Scientist: The target is a Roadblock/LC7 domain-containing protein from Hymenobacter: MSAATSQPEKVIQLIKAELPGLRVVAAIDVASGKCLASYCRPRAPAAEWVAEHHATTVRQQQLALQAWPGRPEQLTDMLIPMRRHLHLLRVARKGEWFVYLAVKADELSLALAREVLRMAMKRAGC

The starting nanobody is: QVQLVESGGGLVQAGGSLRLSCAASGYTSSILTMGWFRQAPGKEREGVAAMTFISGRTLYADSVKGRFTISRDKGKNTVYLQMDSLKPEDTATYYCAAYGRDSDGDLEFQWGQGTQVTVSS

This is the structural model for those sequences.
């Protein structure tokens, strides 16, 4: 039984409510790189422009972790602080899709952004 | 920084064709996606077509699918927009855009100055 459309949209709405300064947030299918749901501010890039690149990043990290000897670990978060922006993503429990978001670095701490993302996905059941 | 130079705009009758080009120079190894936005008078800027540089995947707005084709010179940072079966509704300023890392290492859009496309009935 699938709730993929319901879960991705729910996560996006929860994050929007908690991060009013959000520039872009997207739920992205790992395999295809297609957006399942998204939000971006006017004049920000549409999430589709960047979704494939972030999915490629996730796929490469999943491959690297699967190649680790013994019992492979599962990717949960990637945190990419940059000079002007914080980029972060969190992978859903089964590893088939993830949520990516970007905010301005001077408007929000990394710790708060990560916690909002974590809680939104937990509340949506993913 | 990346500099984007568009060309190919103009006046054309409905049903006609135009080909836009956009050449990128500067720090071009950082480009992830290139493509085109447009803005008609009184409307918001909207995405038209894009091509990702990792895989070559193309994206099109529904309003232009089947009529517009984005392409890229192999090994170069020039993209083209072939616009066929043009309609008056396609009249707009067309902006080339590139998404990638700027000279400071941040991910940003870079925009061209725009080229006017006018489609008369």
């Amino acid at each position: 039984m699938s709730a993929a459309t319901s879960q991705p949209e729910k996560v996006i709405q929860l994050i929007k409510a908690e991060l009013p300064g959000l520039r872009v947030v997207a739920a992205i299918d790992v395999a295809s790189g297609k957006c399942l749901a998204s939000y971006c501010r006017p004049r920000a890039p549409a999430a589709e422009w960047v979704a494939e690149h972030h999915a490629t990043t996730v796929r490469q990290q999943q491959l690297a972790l699967q190649a680790w000897p013994g019992r492979p670990e599962q990717l949960t978060d990637m945190l990419i602080p940059m000079r002007r922006h914080l980029h972060l993503l969190r992978v859903a429990r089964k590893g088939e899709w993830f949520v990516y978001l970007a905010v301005k670095a001077d408007e929000l701490s990394l710790a708060l952004a990560r916690e909002v993302l974590r809680m939104a996905m937990k509340r949506a059941g993913c | 920084q990346v500099q984007l130079v568009e060309s190919g705009g103009g006046l054309v009758q409905a049903g006609g064709s135009l080909r836009l080009s956009c050449a990128a120079s500067g720090y071009t190894s950082s480009i992830l996606t290139m493509g085109w936005f447009r803005q008609a008078p009184g409307k918001e800027r909207e995405g038209v077509a894009a091509m990702t540089f990792i895989s070559g995947r193309t994206l099109y707005a529904d309003s232009v699918k089947g009529r517009f084709t984005i392409s890229r010179d192999k090994g170069k940072n020039t993209v083209y927009l072939q616009m066929d079966s043009l309609k008056p509704e396609d009249t707009a300023t067309y902006y080339c855009a590139a998404y990638g890392r700027d000279s400071d290492g941040d991910l940003e859009f870079q925009w061209g100055q725009g080229t006017q496309v006018t489609v008369s009935s």

All structures and binding effects here are computed rather than measured.

What's the likely effect of Tyr99Trp with Phe109Met in the binder?

Colleague: A predicted loss in binding. In the parent sequence's CDR3, Tyr99 rests on target Val50, and Phe109 against target Pro45 and Trp49. The mutant has no reliable pose, so its contacts cannot show which mutation hurts.

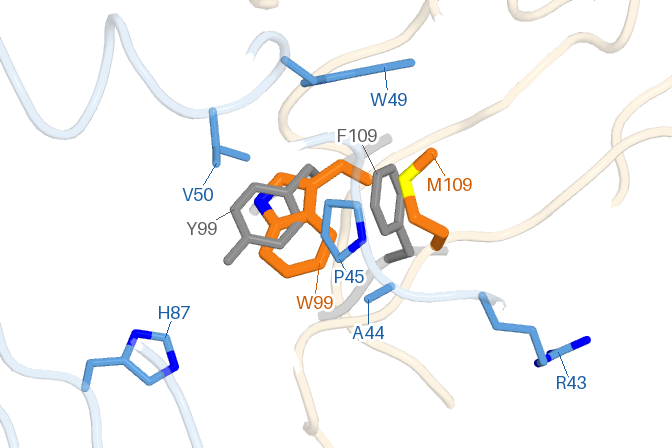
Tyr99Trp and Phe109Met near target Pro45, Trp49 and Val50, with old side chains gray, new ones orange and target residues blue. Each close-up shows one of several predicted models, with close polar atoms joined by dashes; the description keeps to bonds found in a majority of the models.

Scientist: Is Thr33Leu with Phe53Tyr better, worse or a tie?

Colleague: Predicted worse. Thr33 in CDR1 hydrogen-bonds to the target's His53 and Trp49 backbone, while Phe53 in CDR2 only grazes His53. The new arrangement is uncertain, but leucine lacks threonine's hydroxyl, a plausible cost.

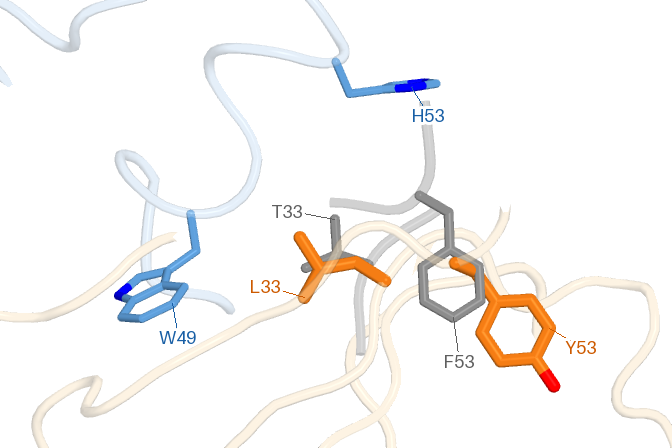
Thr33Leu and Phe53Tyr beside target Trp49 and His53.

Scientist: Tell me if Thr52Asn compromises binding.

Colleague: It doesn't; it is predicted to strengthen it. Both side chains hydrogen-bond from CDR2 to Glu52 on a target helix, and asparagine gives up threonine's packing there. Its amide may meet the carboxylate more comfortably, though the contacts alone don't explain the gain. This becomes the parent sequence.

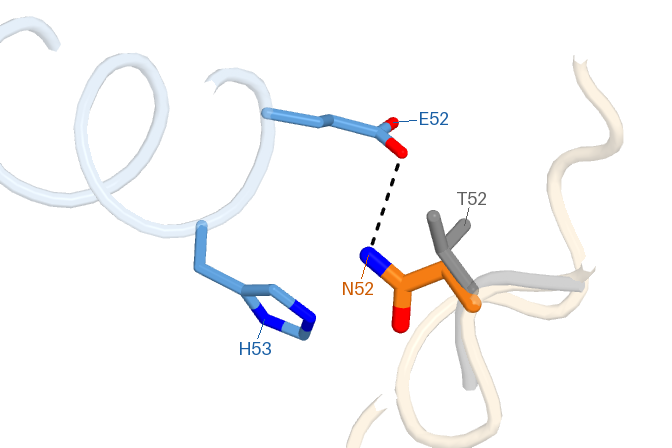
Thr52Asn beside target Glu52 and His53.

Scientist: Is the effect of Asp104Tyr with Phe109Leu on affinity positive, negative or null?

Colleague: About null, as modelled. In CDR3, Tyr104 still leans on target Arg84 but loses aspartate's salt bridge. Leu109 keeps contact with target Pro45 and Trp49, and binder Tyr99 now reaches Trp49, perhaps compensating. The parent sequence stays.

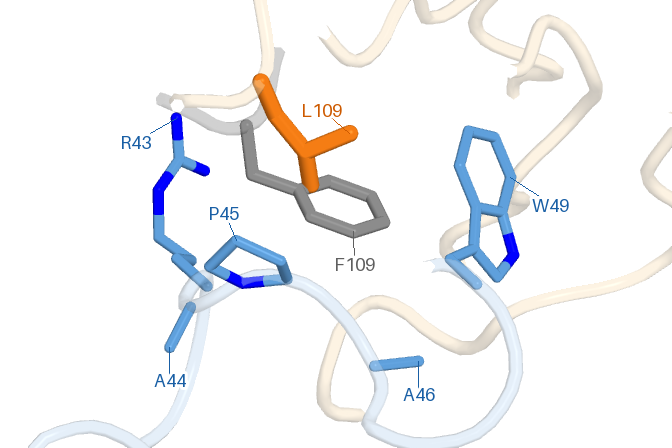
Phe109Leu near target Pro45 and Trp49.

Scientist: What's the likely effect of Tyr99Phe with Asp104Tyr?

Colleague: The mutant is predicted to bind more weakly, with no dependable pose. Tyr99, which lies against target Pro45 and Val50, loses its hydroxyl, and position 104 loses the charge that pairs with target Arg84. Since Asp104Tyr is tolerated alongside Phe109Leu, suspicion falls on the hydroxyl, without proof.

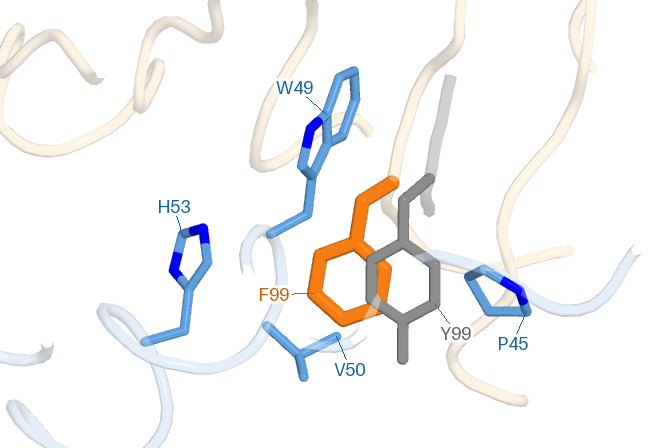
Tyr99Phe near target Pro45, Trp49, Val50 and His53.

Scientist: Tag Asn52Ser as better, worse or a tie.

Colleague: Worse, by prediction. Asn52 hydrogen-bonds to target Glu52, whereas the serine mutant cannot be placed reliably. Serine and threonine both trail asparagine, suggesting that a short hydroxyl side chain suits this spot less well.

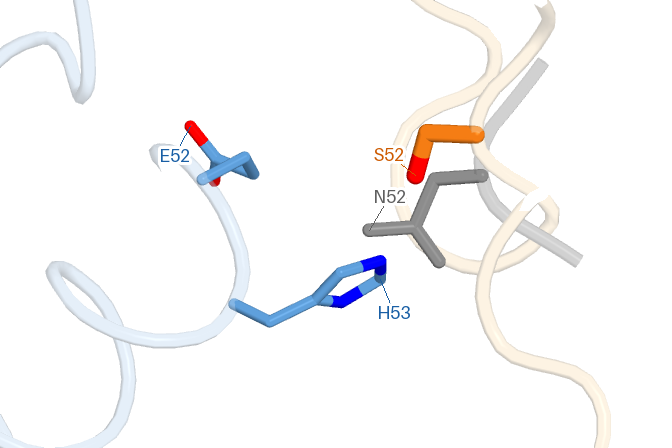
Asn52Ser beside target Glu52 and His53.

Scientist: Does Asp102Ser with Leu107Ile compromise binding?

Colleague: Yes, it is expected to. In CDR3, Asp102 forms a salt bridge with target Arg84, and Leu107 sits against target His87. Serine removes the charge and isoleucine branches closer to the backbone. Either could matter, and the mutant's contacts are unresolved.

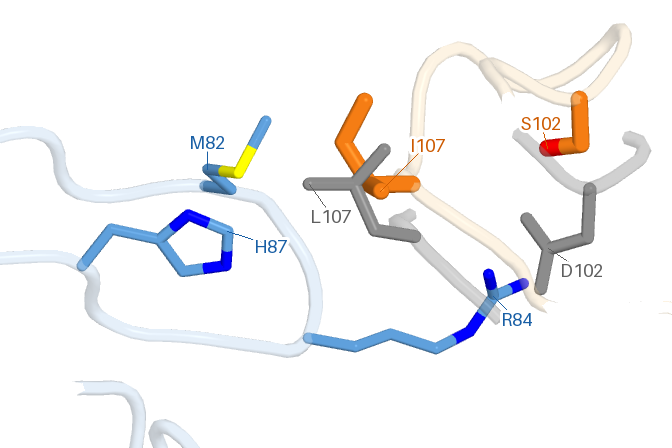
Asp102Ser and Leu107Ile near target Met82, Arg84 and His87.

Scientist: Is Asn52Thr with Phe109Glu positive, negative or null for affinity?

Colleague: Strongly negative in the prediction, with no trustworthy pose. Threonine restores the less favored partner for target Glu52. Glutamate puts a charge where Phe109 covers target Pro45 and Trp49, and burying it against those nonpolar rings probably adds to the cost.

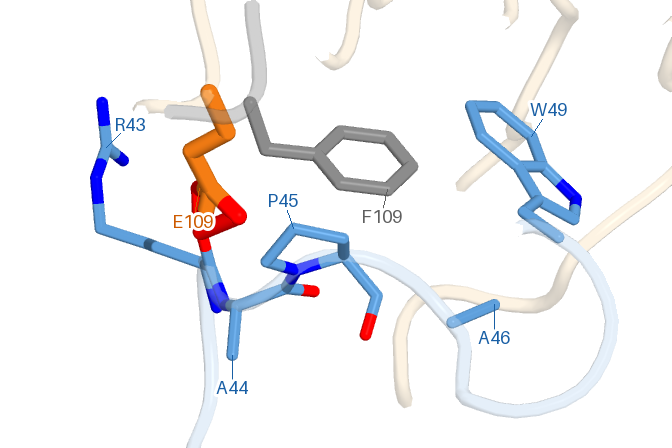
Phe109Glu near target Arg43, Pro45 and Trp49.

Scientist: What should I expect from Leu32Ile with Arg57Gln?

Colleague: A loss in binding is expected. Leu32 in CDR1 touches target His53. Arg57 in CDR2 forms a salt bridge with target Glu52 and a hydrogen bond to the target's Ser32 backbone. Neutral glutamine cannot keep the bridge, a possible cause, though the pose is uncertain and neither mutation is isolated.

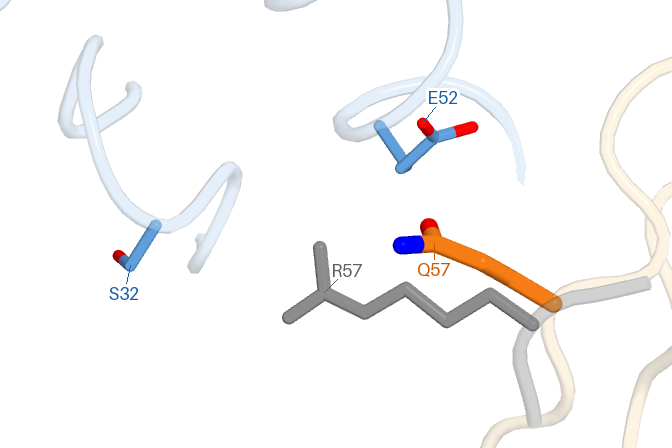
Arg57Gln beside target Ser32 and Glu52.

Scientist: Better, worse or a tie for Tyr99Pro?

Colleague: Predicted far worse. Tyr99 lies against target Pro45 and Val50, and no convincing complex emerges with proline. It removes the aromatic ring and restricts the backbone, which may distort CDR3.

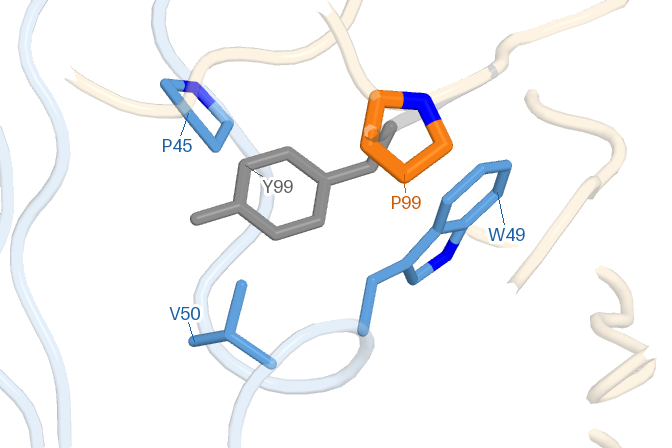
Tyr99Pro laid onto the parent sequence's pose, near target Pro45, Trp49 and Val50.

Scientist: Tell me if Leu32Tyr with Asn52Tyr compromises binding.

Colleague: Yes, severely, as modelled. Leu32 meets target His53, and Asn52 bonds to neighboring target Glu52. Bulky rings may crowd that stretch of helix, but there is no reliable pose to confirm it.

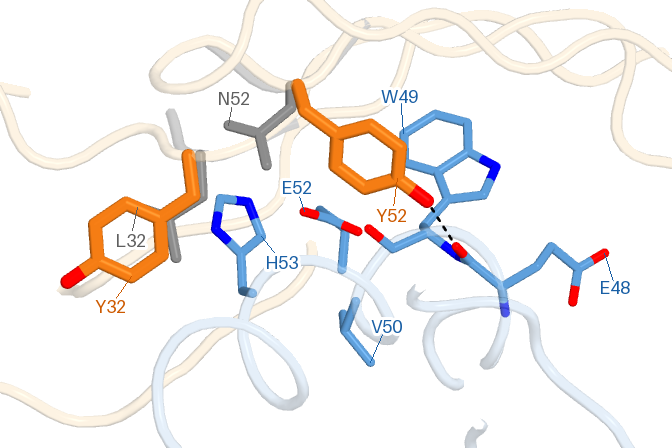
Leu32Tyr and Asn52Tyr near target Trp49, Glu52 and His53.

Scientist: Is the effect of Ala97Ile with Phe109Ala positive, negative or null?

Colleague: Computed affinity is about unchanged. Ile97 in CDR3 touches target Trp49, as alanine does, while Ala109 keeps target Pro45 but loses Trp49. New hydrogen bonds may compensate, from binder Glu108 to target His85 and from binder Trp111 to the target's Arg43 backbone. Neither mutation is kept.

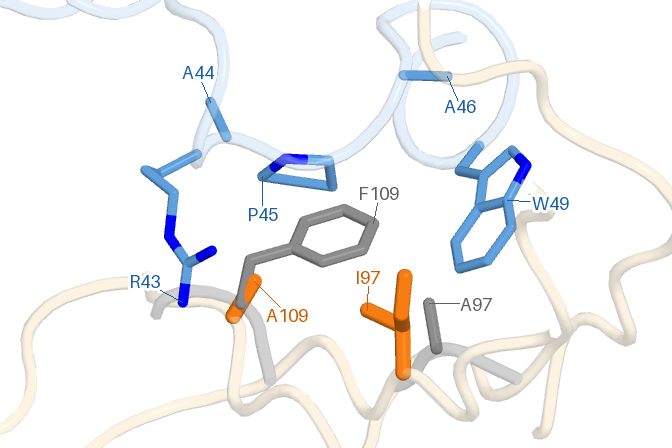
Ala97Ile and Phe109Ala near target Arg43, Pro45 and Trp49.

Scientist: What's the likely effect of Leu32Lys with Phe109Trp?

Colleague: A predicted gain in binding. Lys32 stays against target His53 and adds a hydrogen bond through its own backbone. Trp109 extends the coverage of target Pro45 and Trp49 to Val50. Target Trp49 also gains binder Leu59 as a packing partner while losing Thr33 and Ala97. The larger ring plausibly suits this nonpolar patch, but either mutation could be responsible. Both enter the parent sequence.

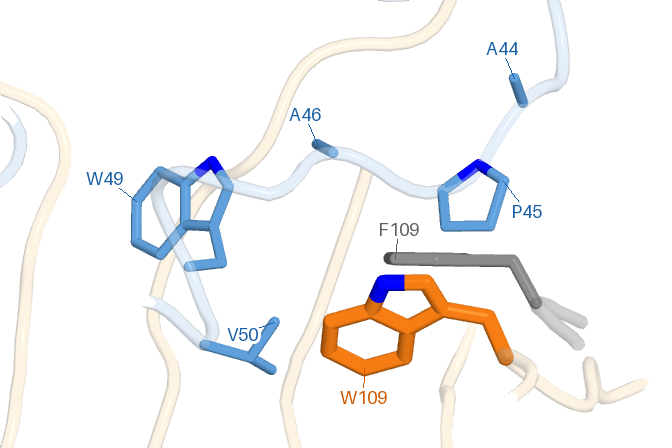
Phe109Trp near target Pro45, Trp49 and Val50.

Scientist: How would you tag Leu59Trp with Asp106His?

Colleague: Predicted far worse, with no credible pose. Leu59 in CDR2 rests on target Trp49, where tryptophan may be too large. Asp106 in CDR3 pairs with the charge of target Arg84 and hydrogen-bonds to its backbone and to target His85, a network histidine is unlikely to reproduce.

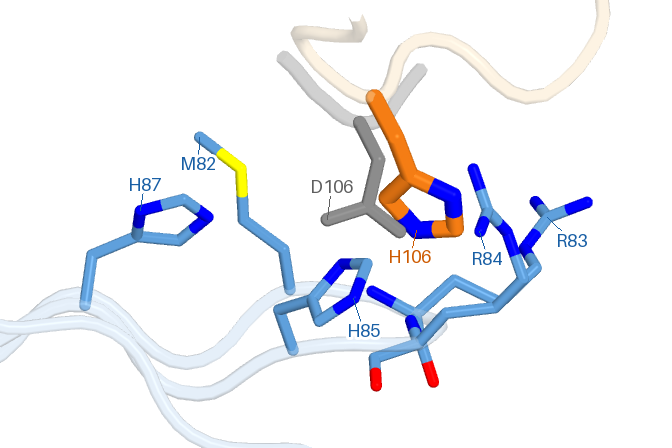
Asp106His laid onto the parent sequence's pose, near target Arg84, His85 and His87.

Scientist: Does Asn52Pro with Asp104Arg compromise binding?

Colleague: Yes, predicted binding falls sharply. Proline cannot donate Asn52's hydrogen bond to target Glu52. Asp104 lies against target Arg83 and forms a salt bridge with Arg84, so arginine there would probably be repelled. The mutant's placement is uncertain, and the effects cannot be separated.

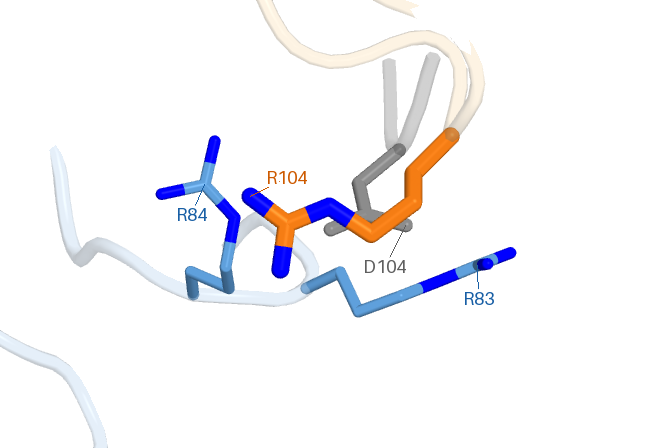
Asp104Arg laid onto the parent sequence's pose, beside target Arg83 and Arg84.

Scientist: Is Arg101Val with Glu108Asp positive, negative or null for affinity?

Colleague: Strongly positive, as computed. In CDR3, position 101 only brushes target Met82 before and after. The shorter Asp108 keeps the salt bridge to target Arg23 but drops glutamate's links to Arg84 and His85.

Elsewhere, binder Ile54 gains contact with target Thr56, and binder Arg57 bonds to the target's Ala31 backbone. Binder Asn52 trades its hydrogen bond to target Glu52 for packing, and the backbone hydrogen bonds linking binder Lys32 to target His53 and binder Asp106 to target Arg84 disappear. These exchanges don't clearly explain so large a gain, though removing a positive charge near the target's arginines may help. Both mutations join the parent sequence.

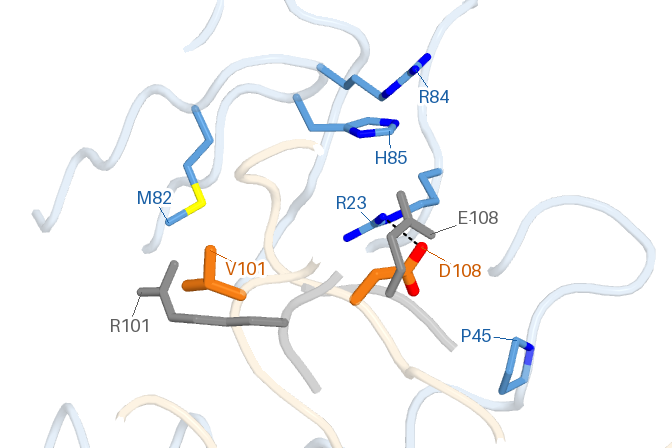
Arg101Val and Glu108Asp near target Arg23, Met82, Arg84 and His85.

Scientist: What's the likely effect of Leu107Thr?

Colleague: A large predicted loss in binding. Leu107 presses against target His87, and its backbone hydrogen-bonds to target Arg23. Smaller, polar threonine hardly reaches His87 and loses that bond. Binder Lys32, Asn52 and Asp106 regain their hydrogen bonds, but binder Phe37, Asn52 and Ile54 lose packing against target Pro45, Glu52 and Thr56, respectively. Leucine's nonpolar bulk may therefore help seat the whole binder.

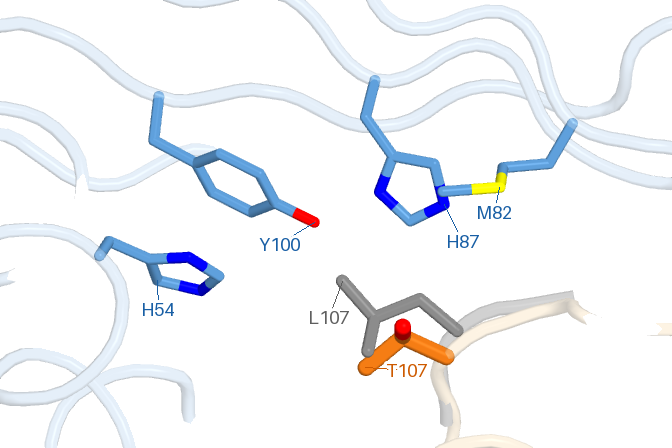
Leu107Thr near target His54, Met82, His87 and Tyr100.

Scientist: Which design comes out best overall?

Colleague: The one carrying Leu32Lys, Thr52Asn, Arg101Val, Glu108Asp and Phe109Trp. It has a confidently modelled interface and is predicted to bind far better than the start.

Its sequence is: QVQLVESGGGLVQAGGSLRLSCAASGYTSSIKTMGWFRQAPGKEREGVAAMNFISGRTLYADSVKGRFTISRDKGKNTVYLQMDSLKPEDTATYYCAAYGVDSDGDLDWQWGQGTQVTVSS

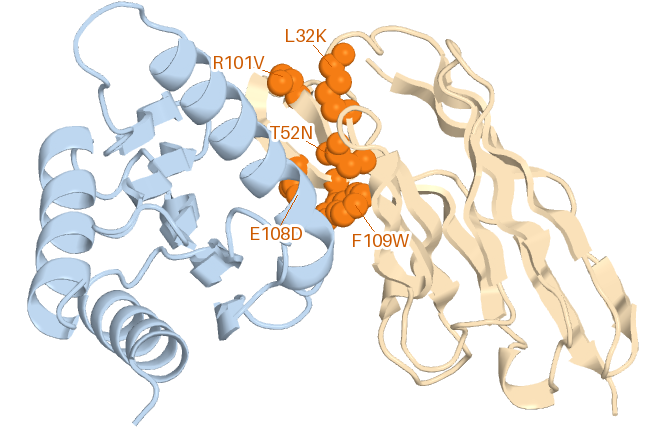
The whole final complex, with the target pale blue, the binder pale orange and side chains that differ from the start as orange spheres.

Scientist: What does this target want from a binder?

Colleague: The predictions favor nonpolar cover over target Pro45, Trp49 and Val50, supplied by binder Tyr99, Trp109, Leu59 and framework Phe37. Position 109 tolerates smaller nonpolar residues in some pairings. Leucine at binder 107, against target His87, has direct support from a single mutation.

Along the target helix, they favor polar partners: binder Thr33 for His53, and binder Asn52, Ser55 and Arg57 around Glu52. The target's Arg23, Arg84 and His85 suit an acidic CDR3, with aspartates at 104, 106 and 108, accompanied by neutral Val101.

They disfavor proline at binder 99, threonine at 107, and serine or threonine at 52. With less certainty, because the mutations come in pairs, they also argue against glutamate at 109, arginine at 104, histidine at 106, proline at 52, and bulky aromatics at 52 or 59.